User: A tyrosine on a helix, beside an exposed strand edge, marks this site on a nicotinamide-nucleotide amidohydrolase family protein from Actinomycetota.

Target: MQTAPELINALKQRGETVSTVESLTGGLLCASLTDVAGSSAVVRGGVVAYTIDAKRDVVAVDPALLREHGAVSAQVAVALADRILAIFGSTWALSTTGVAGPATQEGKPVGTVFVGVSGPYSEVLELHLEGDRYDIRQQTCQAAMELLLRALEYEREAVSLE

Starting minibinder: REIIIITVTIGDRTYTYEFRVEDGKLIVVRGGDLEGVEVENLVEALRRIREDVRRDDDDDDDDDRRRRRPLKFRIYRQIEP

Predicted structure:
């Protein structure tokens, strides 16, 4: 089964929801999720916070984080996911930020990507992807969906430990 | 090379545990009394960290209201291509 249908089905079975906030992927992650028939049961929505100003002004990421770490950073990926989780009131939130190329950004090489998940389980993933702009954006979407699938598995096991 | 950092917050305190991944297992590189400990997977790491943090928190304060403050975990993972 492809990753998006698998993720949508898992969320449906759990009665849980997801929202997205995307930079480098430009809405592709949310589109990948909504391509699945019946996804409206679990996808609350998404925001494309493509520029630094949009991250500050639309998503309300702390300007100090943006100044200190740059938009392509673990700290901003976390802040984005946390903010969108609160904005949509979803169970989970996914964030993407990174350098799709062809130019570098913030002194970071093409393929530097951060993917965050926030919710009952929280993680940020730093990736160093290969390929062109299209490849990097597609790999990022795949990594984000896989991260949430793993988060569902880890939360189930971690809750049983309490 | 895969790097895992787990940050745990309880009240105003923050604890940080760094792991390297070796042969599919996690080894604590930095993390107080857990340094050098080997665990099978992330779930076991979280269990050991919870025990370590809870023991330290209990030692510092006998107030019953504060003994069961929630733990908030955040994981950072870096994966090389």
């Amino acid at each position: 089964m492809q990753t998006a249908p698998e993720l949508i089905n898992a969320l449906k079975q759990r009665g849980e929801t997801v929202s997205t906030v995307e930079s480098l992927t430009g809405g592709l992650l949310c589109a990948s999720l909504t391509d699945v028939a019946g996804s409206s049961a679990v996808v609350r929505g998404g925001v494309v916070a493509y520029t630094i100003d949009a991250k500050r002004d639309v998503v309300a990421v702390d300007p100090a984080l943006l100044r200190e770490h740059g938009a392509v950073s673990a700290q901003v990926a976390v802040a984005l996911a946390d903010r969108i989780l609160a904005i949509f009131g979803s169970t989970w939130a996914l964030s993407t930020t990174g350098v799709a190329g062809p130019a570098t950004q913030e002194g970071k090489p093409v393929g530097t990507v951060f993917v965050g998940v926030s919710g009952p389980y929280s993680e940020v993933l730093e990736l160093h992807l290969e390929g062109d702009r299209y490849d990097i954006r597609q790999q990022t979407c795949q990594a984000a969906m896989e991260l949430l699938l793993r988060a569902l598995e880890y939360e189930r096991e971690a809750v049983s430990l309490e | 090379r895969e790097i895992i950092i787990i940050t745990v917050t309880i009240g105003d305190r923050t604890y940080t545990y760094e792991f390297r991944v070796e042969d599919g297992k996690l080894i604590v590189v930095r993390g107080g009394d857990l340094e050098g400990v080997e665990v099978e997977n992330l779930v076991e790491a979280l269990r050991r960290i919870r025990e370590d943090v809870r023991r330290d928190d209990d030692d510092d304060d006998d107030d019953d209201r504060r003994r069961r403050r929630p733990l908030k975990f955040r994981i950072y993972r870096q994966i090389e291509p």

How do they meet?

Model: Binder Ile75, Arg77 and Ile79 form backbone hydrogen bonds along target Ser122, Val124 and Glu126, pairing strand with strand. A binder helix rests against that tyrosine, target Tyr154. All structures here, and all verdicts on binding, are computed rather than measured.

User: Binder Leu42 touches target Tyr154, Val43 touches Glu157 and Leu161, Arg50 hydrogen-bonds to the Leu161 backbone, and Tyr76 covers Ala74, Val124 and Glu126. Is the effect of L42M/V43I/R50A/Y76D on affinity positive, negative, or null?

Model: Strongly negative, by prediction. Binder Asp76 holds no steady contact, the pose shifts, and Arg77 loses its backbone bonds, though Phe73 gains one with target Ser122. Replacing a ring with an acid near target Glu126 may hurt, but the four mutations cannot be separated.

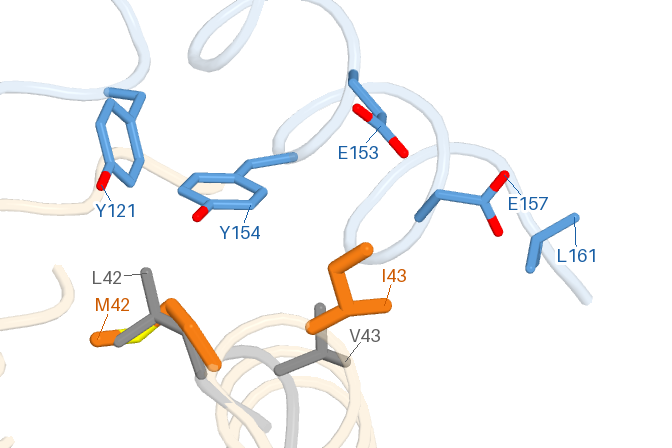
V43I and L42M are shown near target Tyr154 and Glu157, with old side chains gray, new ones orange and target residues blue. Each close-up shows one of several predicted models, with close polar atoms joined by dashes; the discussion ignores those that don't recur across predictions.

User: Binder Arg74 and Arg77 form salt bridges with target Asp82 and Glu123, respectively. Is L42A/R50F/R74A/R77E, which also alters the residues touching target Tyr154 and Leu161, predicted to strengthen or weaken binding?

Model: It is predicted to weaken it greatly, and no reliable complex emerges. Removing both arginines and pointing an acid toward target Glu123 plausibly contribute.

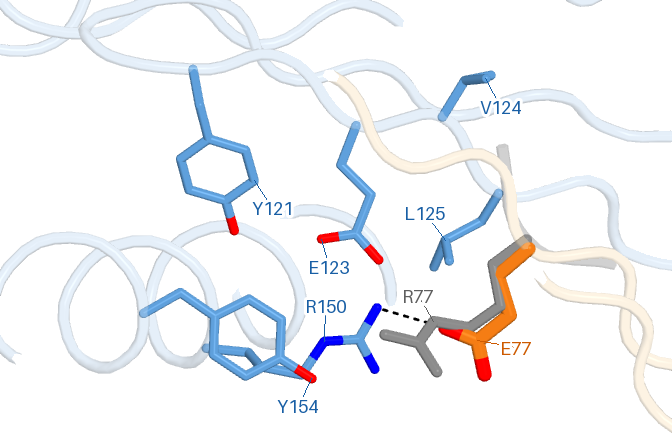
R77E is shown with target Glu123, Leu125 and Arg150.

User: Binder Phe73 only grazes target Ser122, while Arg50 holds target Leu161 and Arg77 pairs with the strand. Predict the outcome of R50E/F73L/R77P on complex formation.

Model: It is predicted to be heavily disfavoured, with the binder's placement uncertain. Proline lacks the backbone NH needed for pairing, making it a suspect, though it is not tested alone.

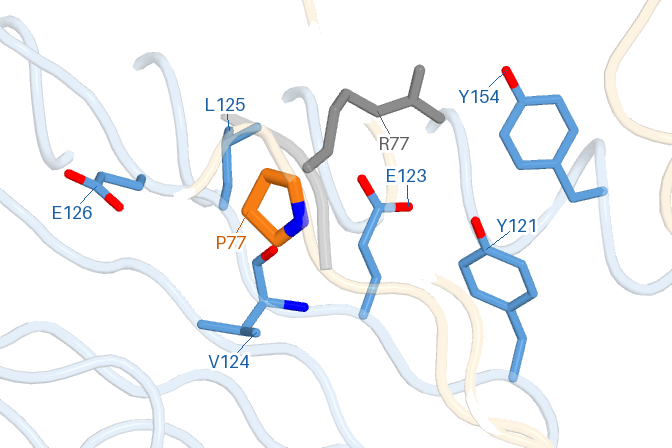
R77P is laid onto the earlier pose beside target Val124 and Glu126.

User: R50P/Y76F/R77I/I79V changes those same two arginines, plus binder Tyr76, which hydrogen-bonds to target Glu126, and Ile79, which touches target Leu127. Is the effect positive, negative, or null?

Model: The predicted effect is strongly negative, and the candidate finds no dependable pose. A proline within the helix and the loss of polar strand contacts could each matter.

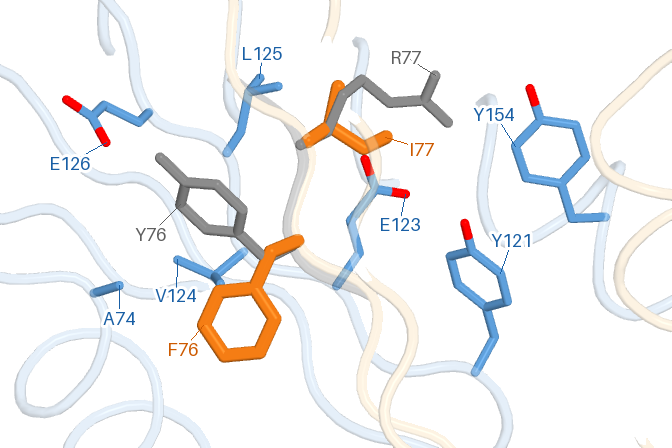
R77I and Y76F are laid onto the earlier pose near target Glu123, Val124 and Glu126.

User: Binder Tyr76 lies across target Ala74, Val124 and Glu126. Should Y76V alone strengthen or weaken binding?

Model: It is predicted to weaken it sharply, leaving no trustworthy interface. Valine suits strands, but probably cannot span the surface the ring covers, and it has no hydroxyl for target Glu126.

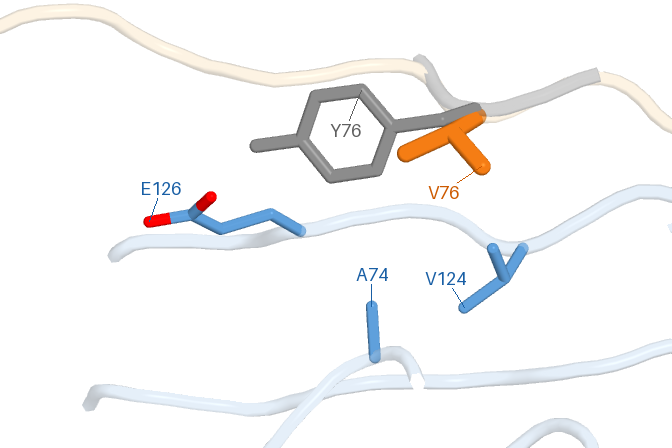
Y76V is shown with target Ala74, Val124 and Glu126.

User: Binder Ile75 sits against target Tyr121 and Glu123. What does I75F do to complex formation?

Model: It is predicted to disfavour it strongly. There is no reliable pose to inspect, but the ring may be too bulky where isoleucine fits within the paired strands.

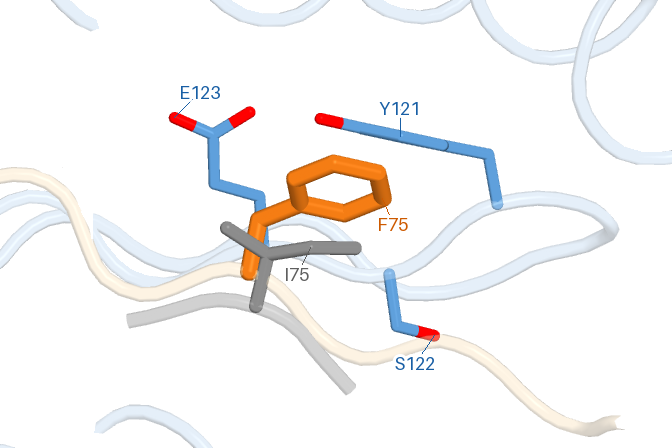
I75F is shown with target Tyr121, Ser122 and Glu123.

User: Binder Val43 touches target Glu157 and Leu161. Is V43I alone positive, negative, or null for affinity?

Model: About null, as computed. Binder Ile43 keeps target Glu157 and trades Leu161 for Tyr154, perhaps an even exchange. The starting design remains the running best.

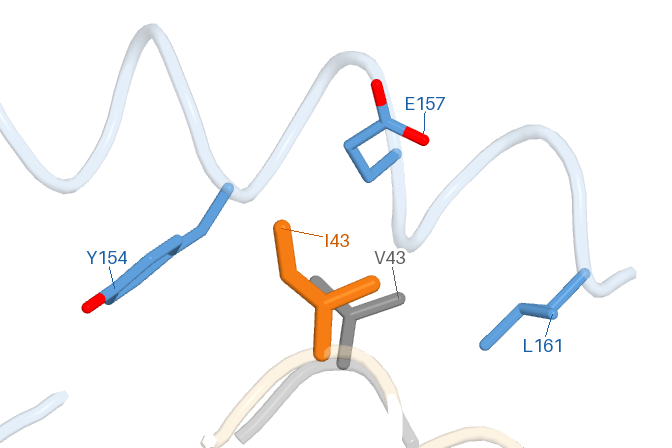
V43I is shown with target Tyr154, Glu157 and Leu161.

User: Binder Leu42 meets target Tyr154, Phe73 grazes Ser122, Arg77 bridges to Glu123, and Glu80 has no steady partner. Does L42I/F73M/R77A/E80Q strengthen or weaken binding?

Model: Predicted binding is far weaker, without a convincing complex. Losing the salt bridge from binder Arg77 is one possible cause among four changes.

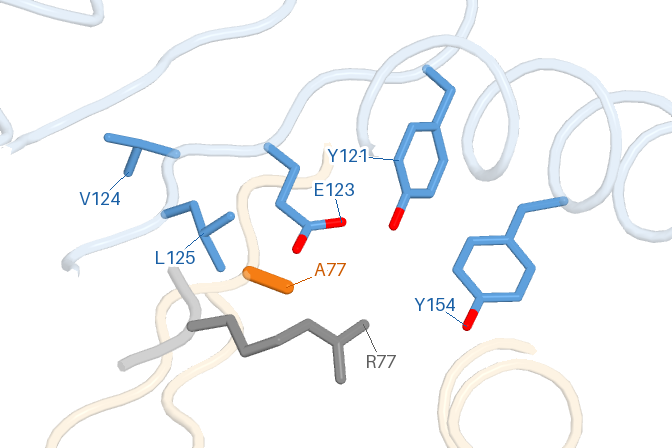
R77A is laid onto the earlier pose near target Glu123 and Leu125.

User: Binder Ile79 pairs with the backbone of target Glu126 and touches Leu127. Predict the outcome of I79L.

Model: Complex formation is predicted to be essentially unaffected. Leucine keeps both contacts, suggesting either aliphatic shape fits. Binder Arg50 and Arg54 also reach target Glu162, without evident benefit, and the mutation is not kept.

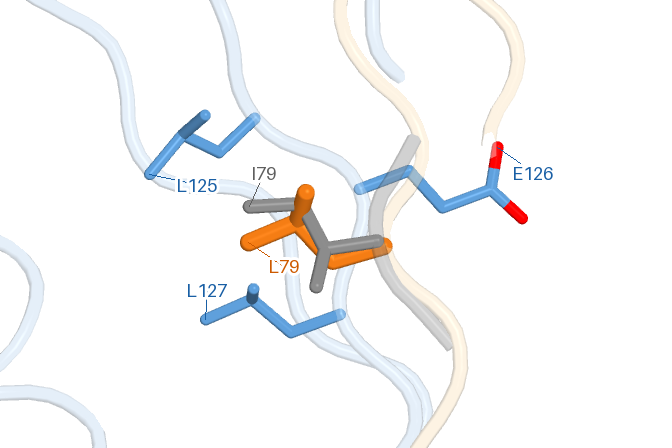
I79L is shown with target Leu125, Glu126 and Leu127.

User: Binder Phe73 grazes target Ser122, Arg74 touches it and bridges to Asp82, and Gln78 rests on Glu126. Is F73W/R74Q/Q78K positive, negative, or null?

Model: Positive for predicted affinity, so this candidate becomes the running best. Binder Lys78 adds a salt bridge with target Glu126. Binder Gln74 gives up the Asp82 bridge but touches target Val78 and Ser122, while Trp73 still makes little contact. The new charge pair is a plausible reason, although no mutation is isolated.

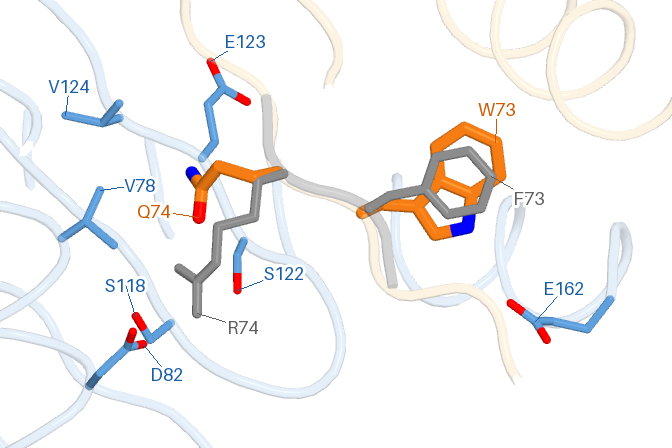
R74Q and F73W are shown with target Val78, Asp82 and Ser122.

User: Binder Tyr76 still covers target Ala74 and Val124 and hydrogen-bonds to Glu126. Would Y76S strengthen or weaken binding?

Model: It is predicted to weaken it greatly. Serine only brushes target Val124, and binder Gln74 loses target Val78. A hydroxyl apparently achieves little without the ring's reach and surface.

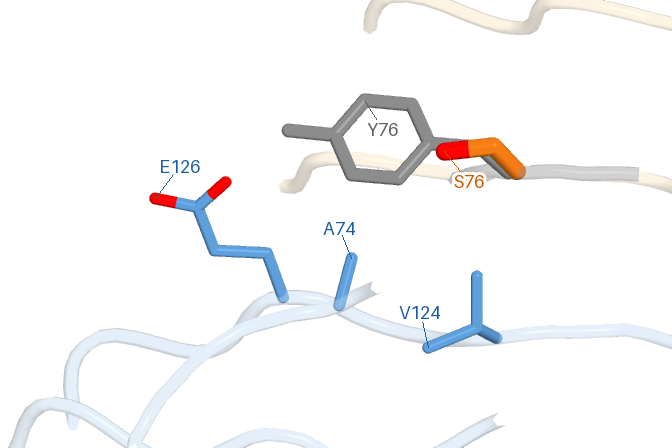
Y76S is shown with target Ala74, Val124 and Glu126.

User: Binder Leu42 leans on target Tyr154. How does L42M alone affect complex formation?

Model: It is predicted to favour it, and joins the running best. Methionine keeps target Tyr154, which binder Val43 and Leu46 now also touch. Leu46 reaches target Ala158 too, while binder Arg50 releases target Leu161. The flexible side chain may let the helices settle together. L42M was also in the first candidate, so a poor combination can hide a useful mutation.

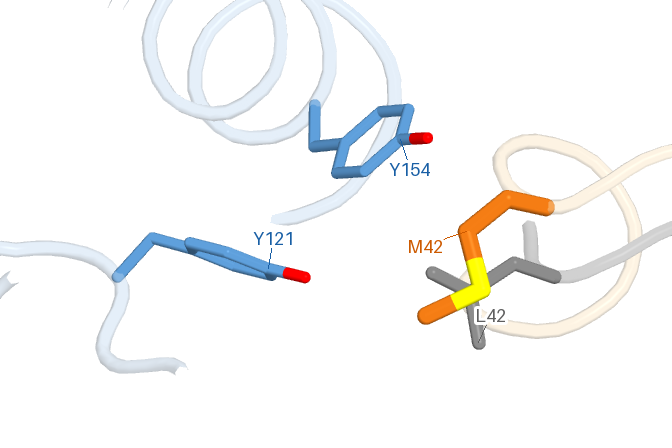
L42M is shown with target Tyr121 and Tyr154.

User: Binder Val43 now touches target Tyr154 and Glu157, while binder Glu18, Asp64 and Glu80 have no steady target contacts. Is E18D/V43I/D64P/E80L positive, negative, or null?

Model: Positive, by prediction, and all four are carried forward. Binder Ile43 adds target Glu153, and Arg50 touches target Leu161 again. The other three mutated residues still lack steady contacts. Fuller helix packing may help, but V43I alone was neutral in the starting design, and indirect effects of the others cannot be excluded.

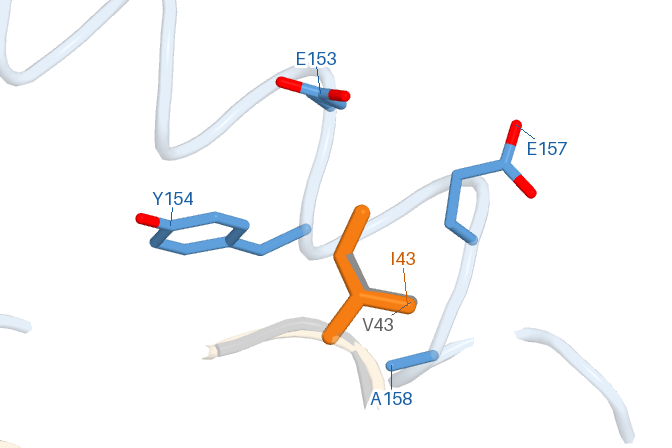
V43I is shown with target Glu153, Tyr154 and Glu157.

User: Binder Gln74 touches target Val78 and Ser122, Ile75 meets Tyr121 and Glu123, and Ile79 lies on Leu125 and Leu127. Does Q74W/I75F/I79R strengthen or weaken binding?

Model: Modelled binding is much weaker. Binder Phe75 keeps its pairing and reaches target Tyr154, but Trp74 loses target Ser122, several helix contacts disappear, and Arg79 sits near target Arg150. Crowding and charge repulsion are likely factors, consistent with the earlier result for I75F alone.

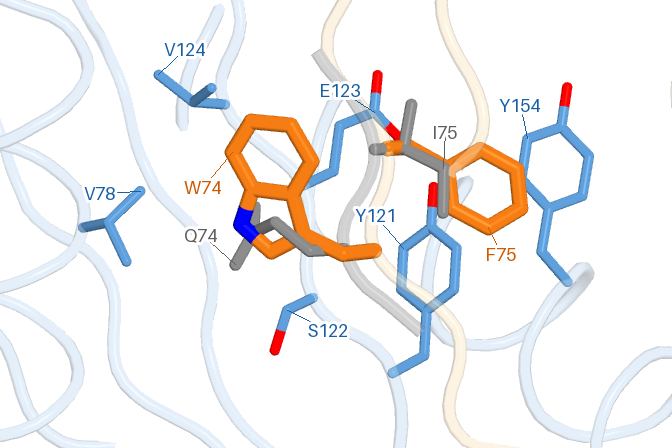
I75F and Q74W are shown with target Val78, Tyr121 and Tyr154.

User: Binder Arg77 bridges to target Glu123 and touches Leu125, but lies near the like charge of target Arg150. Predict the outcome of R77F.

Model: Complex formation is predicted to be strongly disfavoured. Phenylalanine keeps the backbone bonds and contacts target Glu123, Leu125, Leu147 and Arg150, yet the salt bridge is gone, the binder shifts, and its Met42 leaves target Tyr154. The bridge may help set the binder's orientation.

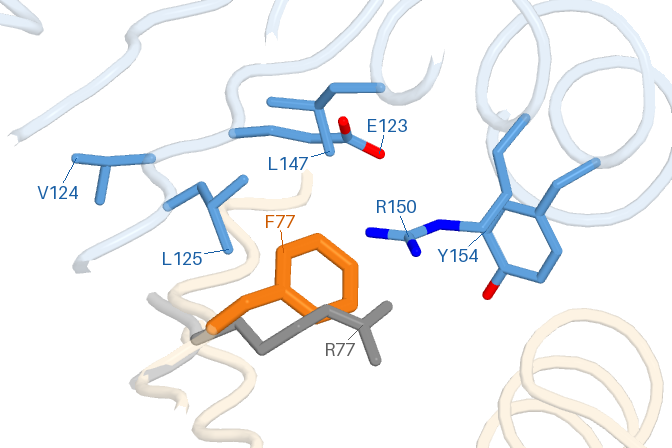
R77F is shown with target Glu123, Leu125, Leu147 and Arg150.

User: Which design is best overall?

Model: The one carrying E18D/L42M/V43I/D64P/F73W/R74Q/Q78K/E80L, which has a confidently modelled interface and is predicted to bind far better than the start.

Final design: REIIIITVTIGDRTYTYDFRVEDGKLIVVRGGDLEGVEVENMIEALRRIREDVRRDDDDDDDDPRRRRRPLKWQIYRKILP

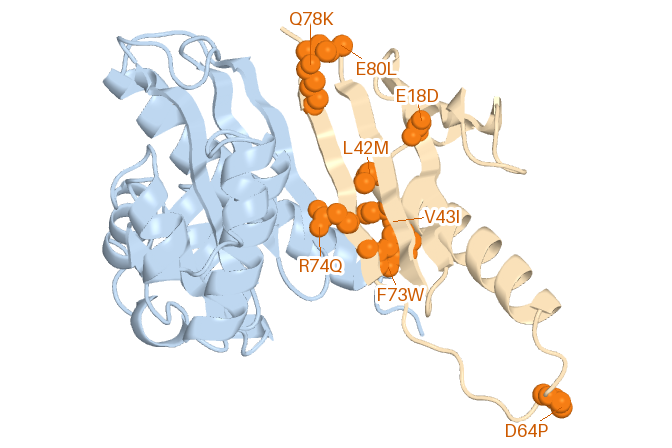
The final complex is shown with the target pale blue, the binder pale orange and the changed side chains as orange spheres.

User: What does this target want from a binder?

Model: The predictions favour a strand paired with target Ser122, Val124 and Glu126. Along it, they favour isoleucine at binder position 75, tyrosine at 76, and isoleucine or leucine at 79. Positive side chains match the target's acids: binder Arg77 meets Glu123, and Lys78, tested only in combination, meets Glu126.

On the binder helix, they favour hydrophobic side chains around target Tyr154, with Met42 best supported and Ile43 and Leu46 alongside. In the final model, binder Arg47 and Arg54 add salt bridges to target Glu157 and Glu162.

The clearest things to avoid in the binder are a small residue at 76 and phenylalanine at 75 or 77. Proline in the contacting strand or helix, acids at 76 or 77, and arginine at 79 also look unfavourable, though that evidence comes only from combined mutations.